The target is a thioredoxin-like protein from Thiohalophilus.

Target sequence: MKLQLLIAGQLPSCLETRDVWQSVCAQHGVGLEIIEVEDEHGQAMIDKLGIKSFPVLLADGKIRAVGRPDPQHAADILQNLLIS

Starting nanobody (VHH): QVQLVETGGGLVQAGGSLRLSCAASGNISNAVVLGWYRQAPGKQRELVAAIALFGFTKYADSVQGRFTISRDNAKNAVYLQMNSLTPEDTAVYFCNARFGNKSNPGAEENYWGQGTQVTVSS

The predicted pose of the binder on its target:
């Protein structure tokens, strides 16, 4: 399963959400790719998937989570994705 | 490298129970998912049950409420308790261990056992 987090800007709330997902993925031994909406890859994903809000978690190229979960909620999301 | 060996398969009458065991030669406590799959002749291998590292479980609809997956990290093993068996449960059952890859997201390592036959007679 390939996990990607698409984020916009360097606002404190965006940094907090990135830190939550990075920590939860590390605890589960799972890799996470961070993609900035400003770069070429991020822009291509926005156009392809019609993404309107950030941050967005993708698994295998599909949108699986949006918003800013707390650590426990993110862990629950990740475990559900892993067993799917 | 991890080697997985299934035991506990066999012939059982409908309504009966079996407990499958999967012993590992390497450490599986850090596997992101441990699972049981089955394959009947002429069919695709299908998920039966899975257990994530921190205890979330999933079951195929056809086995929900009858089968229970569990893990024992001290014994480095995973189990499948199968109750209320029907002839439709007849298949080869495979143990699977899946490990994540922090350096290359999407590059998973999967290890499979050789399988154990379960046959449920009517």
């Amino acid at each position: 399963m390939k996990l990607q987090l698409l984020i916009a800007g360097q606002l404190p709330s965006c940094l907090e959400t990135r830190d939550v997902w990075q920590s939860v993925c590390a605890q589960h031994g799972v890799g996470l790719e961070i993609i900035e909406v400003e770069d070429e890859h991020g822009q291509a994903m926005i156009d392809k998937l019609g993404i309107k809000s950030f941050p967005v978690l993708l698994a295998d190229g599909k949108i699986r989570a949006v918003g800013r979960p707390d650590p426990q909620h993110a862990a629950d999301i990740l475990q559900n994705l892993l067993i799917s | 490298q991890v080697q997985l060996v299934e035991t506990g398969g066999g012939l059982v009458q409908a309504g009966g129970s079996l407990r499958l065991s999967c012993a590992a030669s390497g450490n599986i406590s850090n596997a992101v998912v441990l699972g049981w799959y089955r394959q009947a002749p002429g069919k695709q291998r299908e998920l039966v049950a899975a257990i994530a590292l921190f205890g979330f479980t999933k079951y195929a609809d056809s086995v929900q409420g009858r089968f229970t997956i569990s893990r024992d990290n001290a014994k480095n093993a995973v189990y499948l308790q199968m109750n209320s068996l029907t002839p439709e449960d007849t298949a080869v059952y495979f143990c699977n261990a899946r490990f994540g890859n922090k350096s290359n997201p999407g590059a998973e390592e999967n290890y499979w056992g050789q399988g154990t036959q379960v046959t449920v007679s009517s």

All the structures and outcomes here are computed predictions, and none has been checked at the bench.

The first candidate swaps L to F at position 53, in the binder's CDR2 (numbering is sequential along each chain). The leucine rests against target H28 alone. In short, predicted binding goes sharply up. F53 keeps H28 and also reaches target L78, Q79 and L82, probably because the broader ring fills a largely nonpolar space between helical residues. Binder F54 also picks up target A75, and binder N101 gains a backbone-to-backbone hydrogen bond with target G29. This becomes the baseline, the design that further swaps build on.

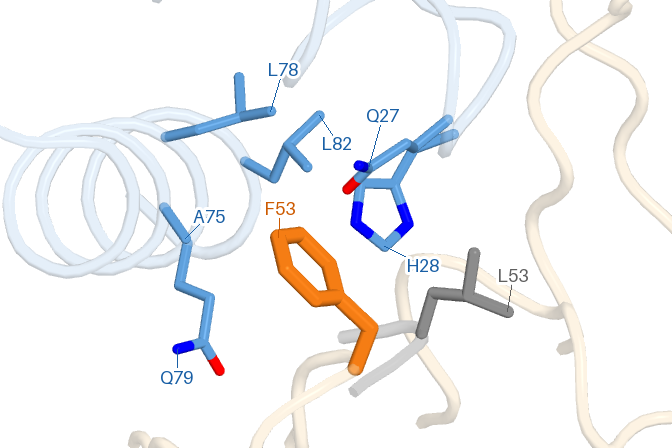
L to F at position 53 beside target H28, L78, Q79 and L82, with the old side chain gray, the new one orange and target residues blue. Each close-up shows one of several predicted models, with close polar atoms joined by dashes; the text counts only contacts that most of the models share.

Next come two CDR3 swaps, G to D at position 100 and G to N at position 106. The first glycine grazes target H28 and G29, and the second grazes G29, V30 and G31. Here's the deal with this pair: it is predicted to bind much worse. No reliable bound arrangement emerges. Glycine allows tight approaches and unusual backbone angles, which this loop may need, but the blame can't be assigned to either swap.

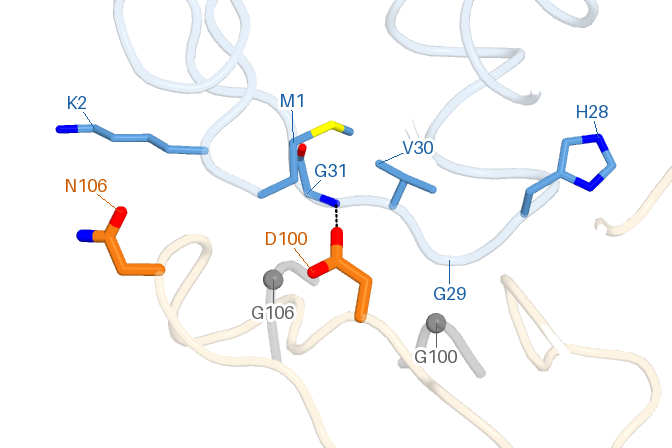
G to D at position 100 and G to N at position 106, near target H28, G29, V30 and G31.

Take N to Y at position 101, where the binder's backbone hydrogen-bonds to that of target G29. This candidate's affinity is estimated to be far below the baseline's. Its placement on the target is uncertain, so there are no new contacts to read. Tyrosine could in principle make the same backbone bond, but its bulk may keep the loop from settling.

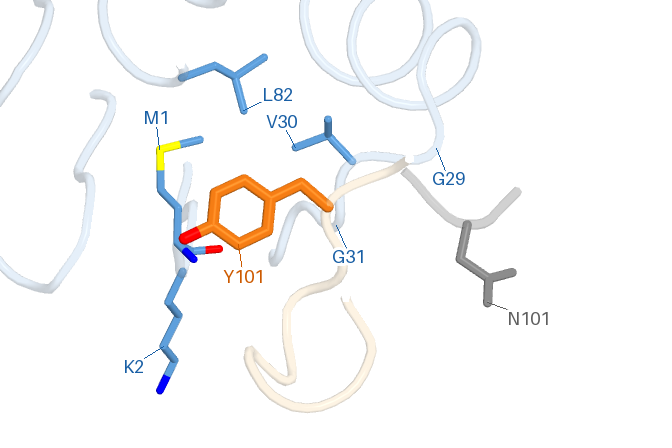
N to Y at position 101, overlaid on the earlier design's pose near target G29, V30 and G31.

Another candidate combines N to Y at position 101 with G to A at position 106. The asparagine bonds to target G29, while the glycine skims the target's G29 to G31 loop. Relative to the baseline, the pair is predicted to strongly disfavor complex formation. Again there is no dependable pose. The alanine doesn't rescue the tyrosine, and its own effect is unknown.

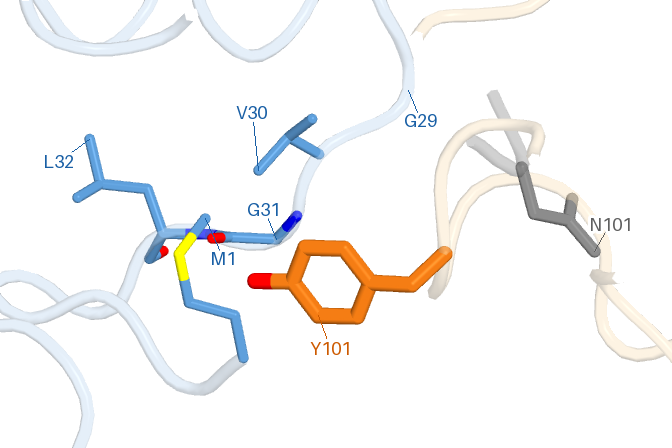
N to Y at position 101, superimposed on the earlier design's pose beside target M1 and G29 to L32.

Elsewhere in CDR3 comes R to I at position 98. The arginine hydrogen-bonds to the backbone of target L82. The computed effect on binding is detrimental. I98 makes no lasting contact with the target, which likely explains the drop: arginine can reach a backbone carbonyl and donate a hydrogen bond, while isoleucine's side chain is short and has no donor.

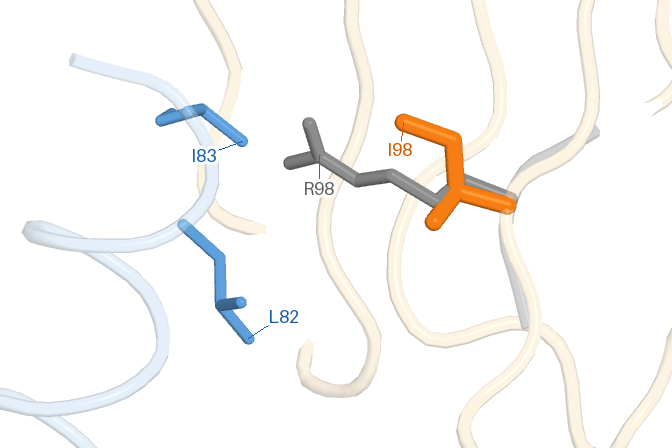
R to I at position 98, with target L82 and I83.

In CDR1, the swap is V to I at position 32, where valine lies against target H28 and L82. The predicted direction for binding is upward. I32 touches the same two residues, so no new partner explains the gain, though one extra carbon may make the fit snugger. I32 joins F53 in the baseline.

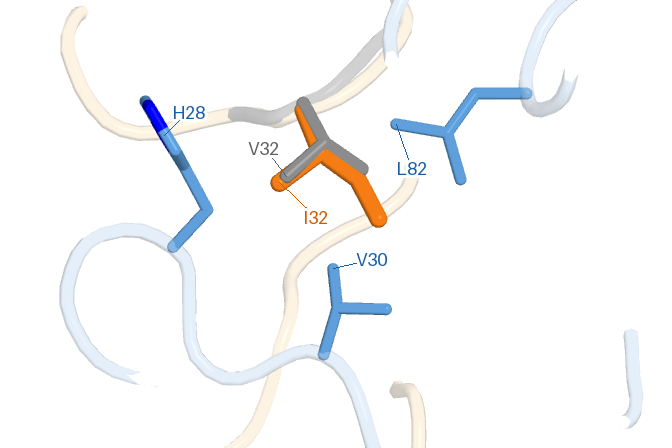
V to I at position 32, with target H28, V30 and L82.

Now consider F to T at position 56, in CDR2. The phenylalanine lies across target D76, Q79 and N80, and its backbone bonds to Q79. The story here is that the candidate is expected to bind about the same. T56 gives up D76 and N80 but keeps its hold on Q79 and adds another hydrogen bond to it, while other binder residues both gain and lose contacts. These trades plausibly cancel out. The baseline keeps F56.

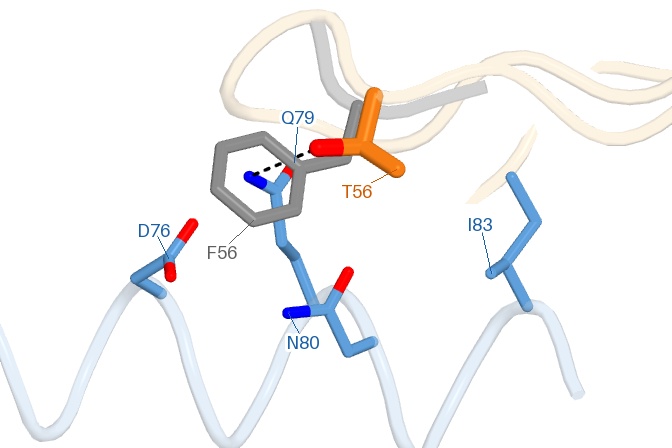
F to T at position 56, with target D76, Q79, N80 and I83.

The next candidate carries A to L at position 52 and P to Q at position 105. The alanine sits against target Q79, and the proline brushes target G29 to G31. Estimated affinity is much lower than the baseline's, and the complex can't be placed with confidence. Leucine may crowd a spot suited to a methyl group, or glutamine may disturb CDR3; the pair doesn't separate these possibilities.

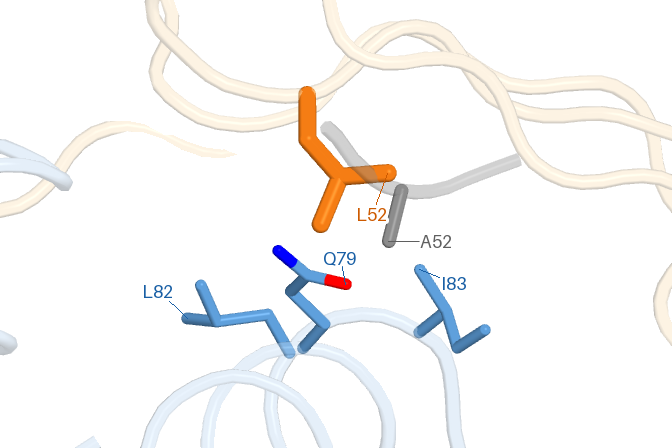
A to L at position 52, with target Q79, L82 and I83.

Then there is F to L at position 56 with G to M at position 100. Binder F56 covers target D76, Q79 and N80, while G100 only just meets target H28 and G29. Against the baseline, modelled complex formation is heavily disfavored. L56 keeps the backbone bond and contacts target Q79, N80 and I83, and M100 presses on target G29 and V30. Despite some gains elsewhere, binder N101 loses its bond to target G29, and binder K102 its bond to target Q27. My reading is that methionine displaces CDR3, although the swaps aren't isolated.

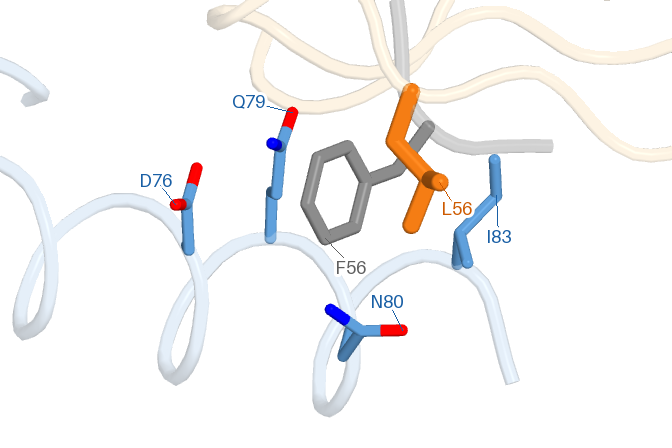
F to L at position 56, with target D76, Q79, N80 and I83.

The same two residues, with the same starting contacts, now change as F to Y at position 56 and G to Y at position 100. The predicted effect on binding is severely detrimental. Y56 adds a hydrogen bond to target N80, and Y100 bonds to the backbone of target M1 while leaning on V30 and G31. Yet the same hydrogen bonds from binder N101 and K102 disappear. New contacts apparently can't make up for a shifted loop.

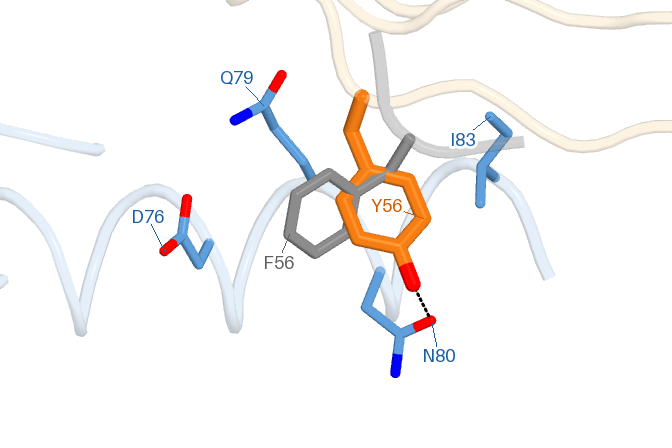
F to Y at position 56, with target D76, Q79, N80 and I83.

The swap of K to Y at position 58 replaces a lysine that runs along target I83 and S84. In brief, predicted binding goes down. Y58 retains only I83. A flexible lysine may follow the end of the target chain more easily than a rigid ring can, and K58 stays.

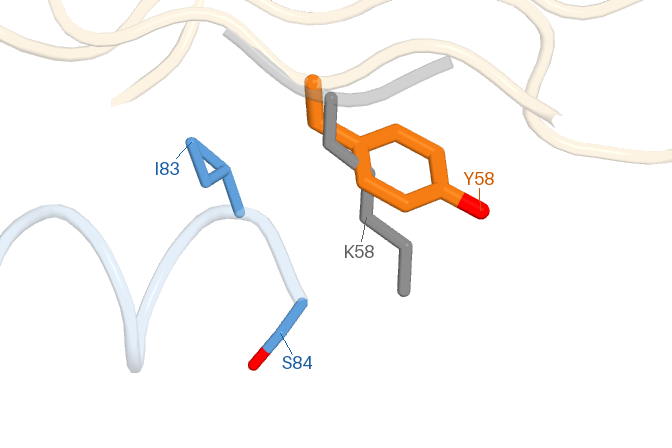
K to Y at position 58, with target I83 and S84.

Next, V to S at position 33 comes with F to L at position 56. The valine nestles against target L82 and I83, and the phenylalanine spans target D76, Q79 and N80. What you get is a candidate predicted to bind worse. S33 hardly reaches its two partners, while L56 again meets target Q79, N80 and I83. A small polar side chain is a plausible mismatch for that greasy patch, but L56 could contribute too.

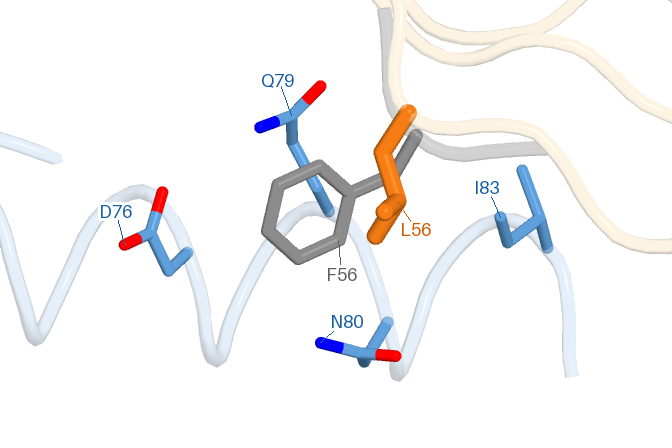
F to L at position 56, shown beside target D76, Q79, N80 and I83.

Back in CDR3, a candidate pairs N to K at position 104 with P to A at position 105. The asparagine has no stable target contact, and the proline lightly brushes target G29 to G31. Affinity is estimated to be higher than the baseline's. A105 settles against target G31 and L32, whereas K104 only grazes G31. Binder N101 adds a second backbone bond, to target G31, although binder K102 loses its bond to target Q27. Removing proline's constraint may let the loop lie closer, but the credit belongs to the pair. Both swaps enter the baseline.

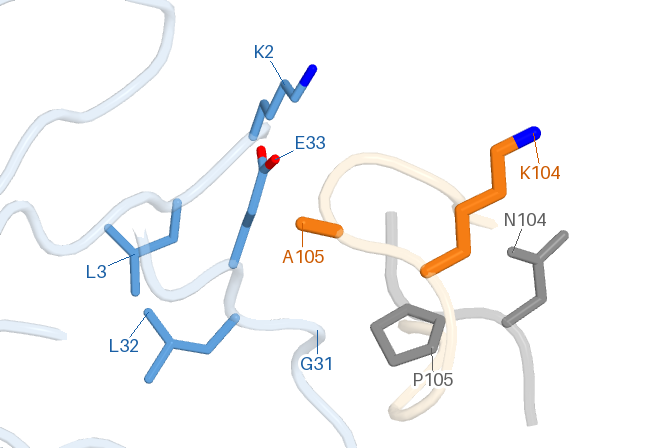
P to A at position 105 and N to K at position 104, with the old binder overlaid on the new pose near target G31, L32 and E33.

Now take F to Y at position 53, whose ring sits among target H28, L78, Q79 and L82. Compared with the updated baseline, this is predicted to greatly disfavor complex formation. Y53 keeps only H28, and binder F54 loses target A75. The likely trouble is the added hydroxyl, which needs both room and a hydrogen-bond partner if it is to be buried.

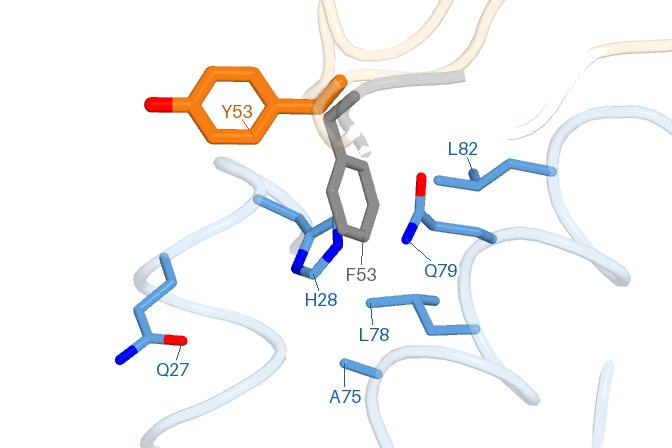
F to Y at position 53, with target H28, A75, L78, Q79 and L82.

Another pairing is F to Y at position 56 with G to S at position 100. The phenylalanine contacts target D76, Q79 and N80, and the glycine now just skims target G29. The computed effect on binding is strongly unfavorable. Y56 hydrogen-bonds to target D76, and S100 to the backbone of target G31. However, binder N101 loses its bond to target G29, and binder A105 comes away from G31. Even a small side chain at position 100 may upset the loop, though serine isn't tested alone.

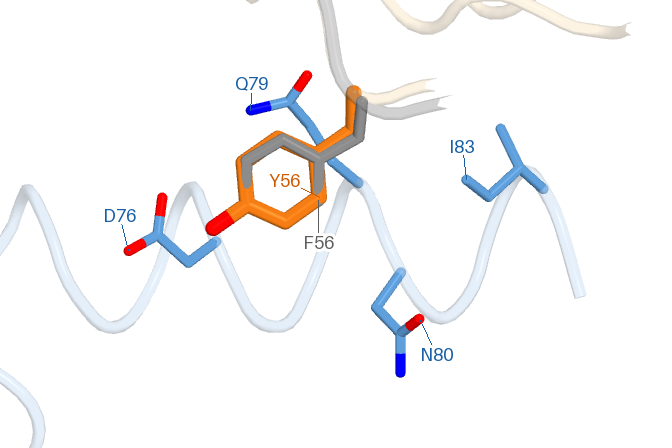
F to Y at position 56, shown beside target D76, Q79, N80 and I83.

In CDR2 again, the swap is F to T at position 54. The ring leans on target H28, A75 and Q79, and the backbone hydrogen-bonds to Q79. Summing up, predicted binding heads downward. T54 keeps its contacts with Q79 and adds a hydrogen bond there, but no longer reaches H28 or A75. The extra bond seems not to repay the surface that the ring covers.

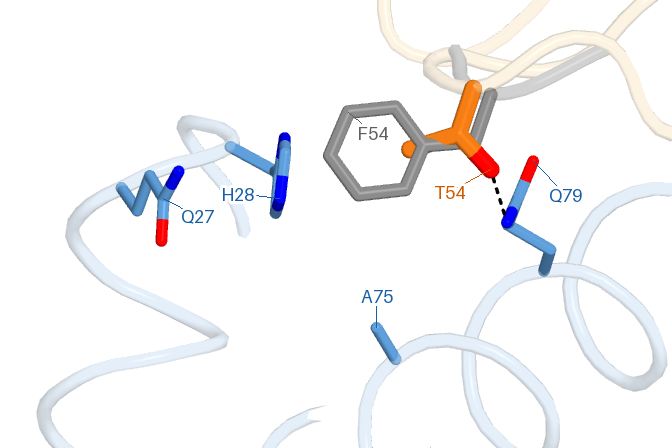
F to T at position 54, with target Q27, H28, A75 and Q79.

G to Y at position 100 then appears by itself, replacing the glycine that skims target G29. The deal with this candidate is that it is expected to bind much worse. No trustworthy pose is found, but this swap is enough on its own to cause a large predicted loss. Together with the earlier pairs, it suggests that the position needs glycine's small size or backbone freedom.

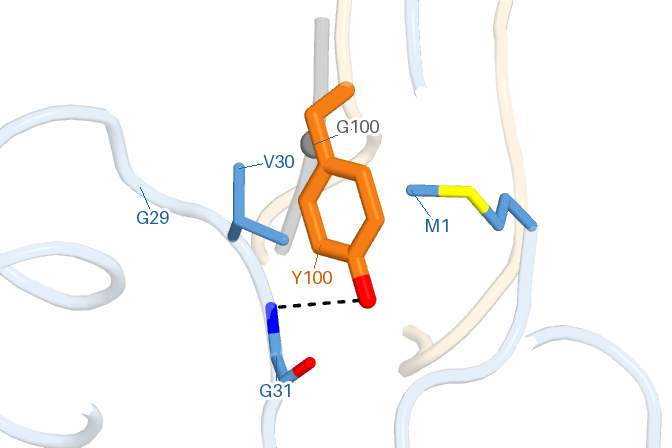
G to Y at position 100, with target M1, G29, V30 and G31.

A further candidate has F to L at position 53 and N to D at position 101. The phenylalanine meets target H28, L78, Q79 and L82, and the asparagine's backbone bonds to target G29 and G31. Affinity is estimated to be lower than the baseline's. L53 touches only H28, as it does in the starting design, and binder F54 stops resting on target A75 and Q79. D101 keeps just the bond to G31. Undoing the first swap probably explains at least part of the drop, while the aspartate's share is unknown.

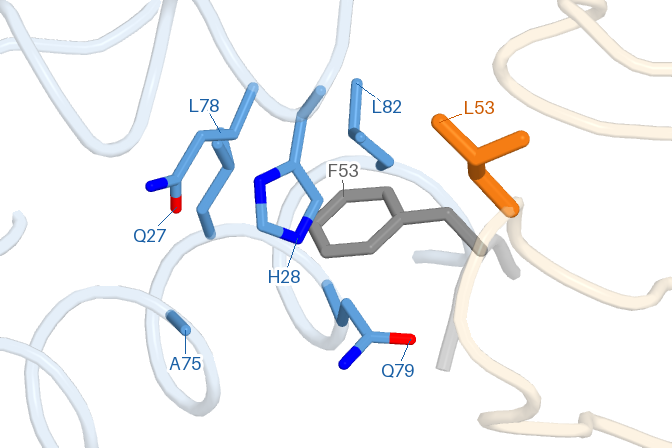
F to L at position 53, with target H28, A75, L78, Q79 and L82.

The best design overall carries V to I at position 32, L to F at position 53, N to K at position 104 and P to A at position 105. It is predicted to bind far better than the starting nanobody, and its interface is modelled with confidence.

Final nanobody: QVQLVETGGGLVQAGGSLRLSCAASGNISNAIVLGWYRQAPGKQRELVAAIAFFGFTKYADSVQGRFTISRDNAKNAVYLQMNSLTPEDTAVYFCNARFGNKSKAGAEENYWGQGTQVTVSS

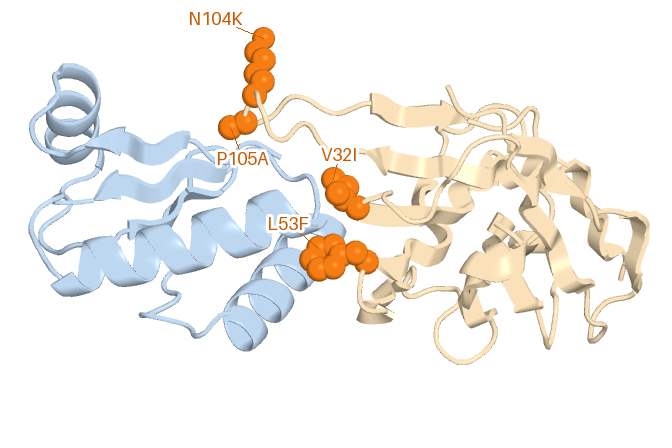
The whole final complex, with the target pale blue, the binder pale orange and the side chains that differ from the start as orange spheres.

So what does this target want? The predictions favor nonpolar contact around target H28 and the helix running from A75 to I83. Phenylalanine at binder position 53 is the clearest preference, well ahead of leucine or tyrosine. Nearby, F54 beats threonine, I32 beats valine, and V33 appears to suit target L82 and I83. The backbones of binder positions 54 to 56 all hydrogen-bond to target Q79, and position 56 does about as well with threonine as with phenylalanine. Toward the end of the target helix, the long side chains of binder R98 and K58 are favored over isoleucine and tyrosine, respectively.

Along the target's G29 to L32 loop, the predictions favor a CDR3 that lies close enough for binder N101 to bond backbone to backbone, with K104 and A105 helping as a pair. They argue against tyrosine at position 101 and against replacing G100, since every candidate that does so fares much worse, even when it gains hydrogen bonds. Keeping binder A52 and G106 small also fits the predictions, though that evidence comes only from paired swaps.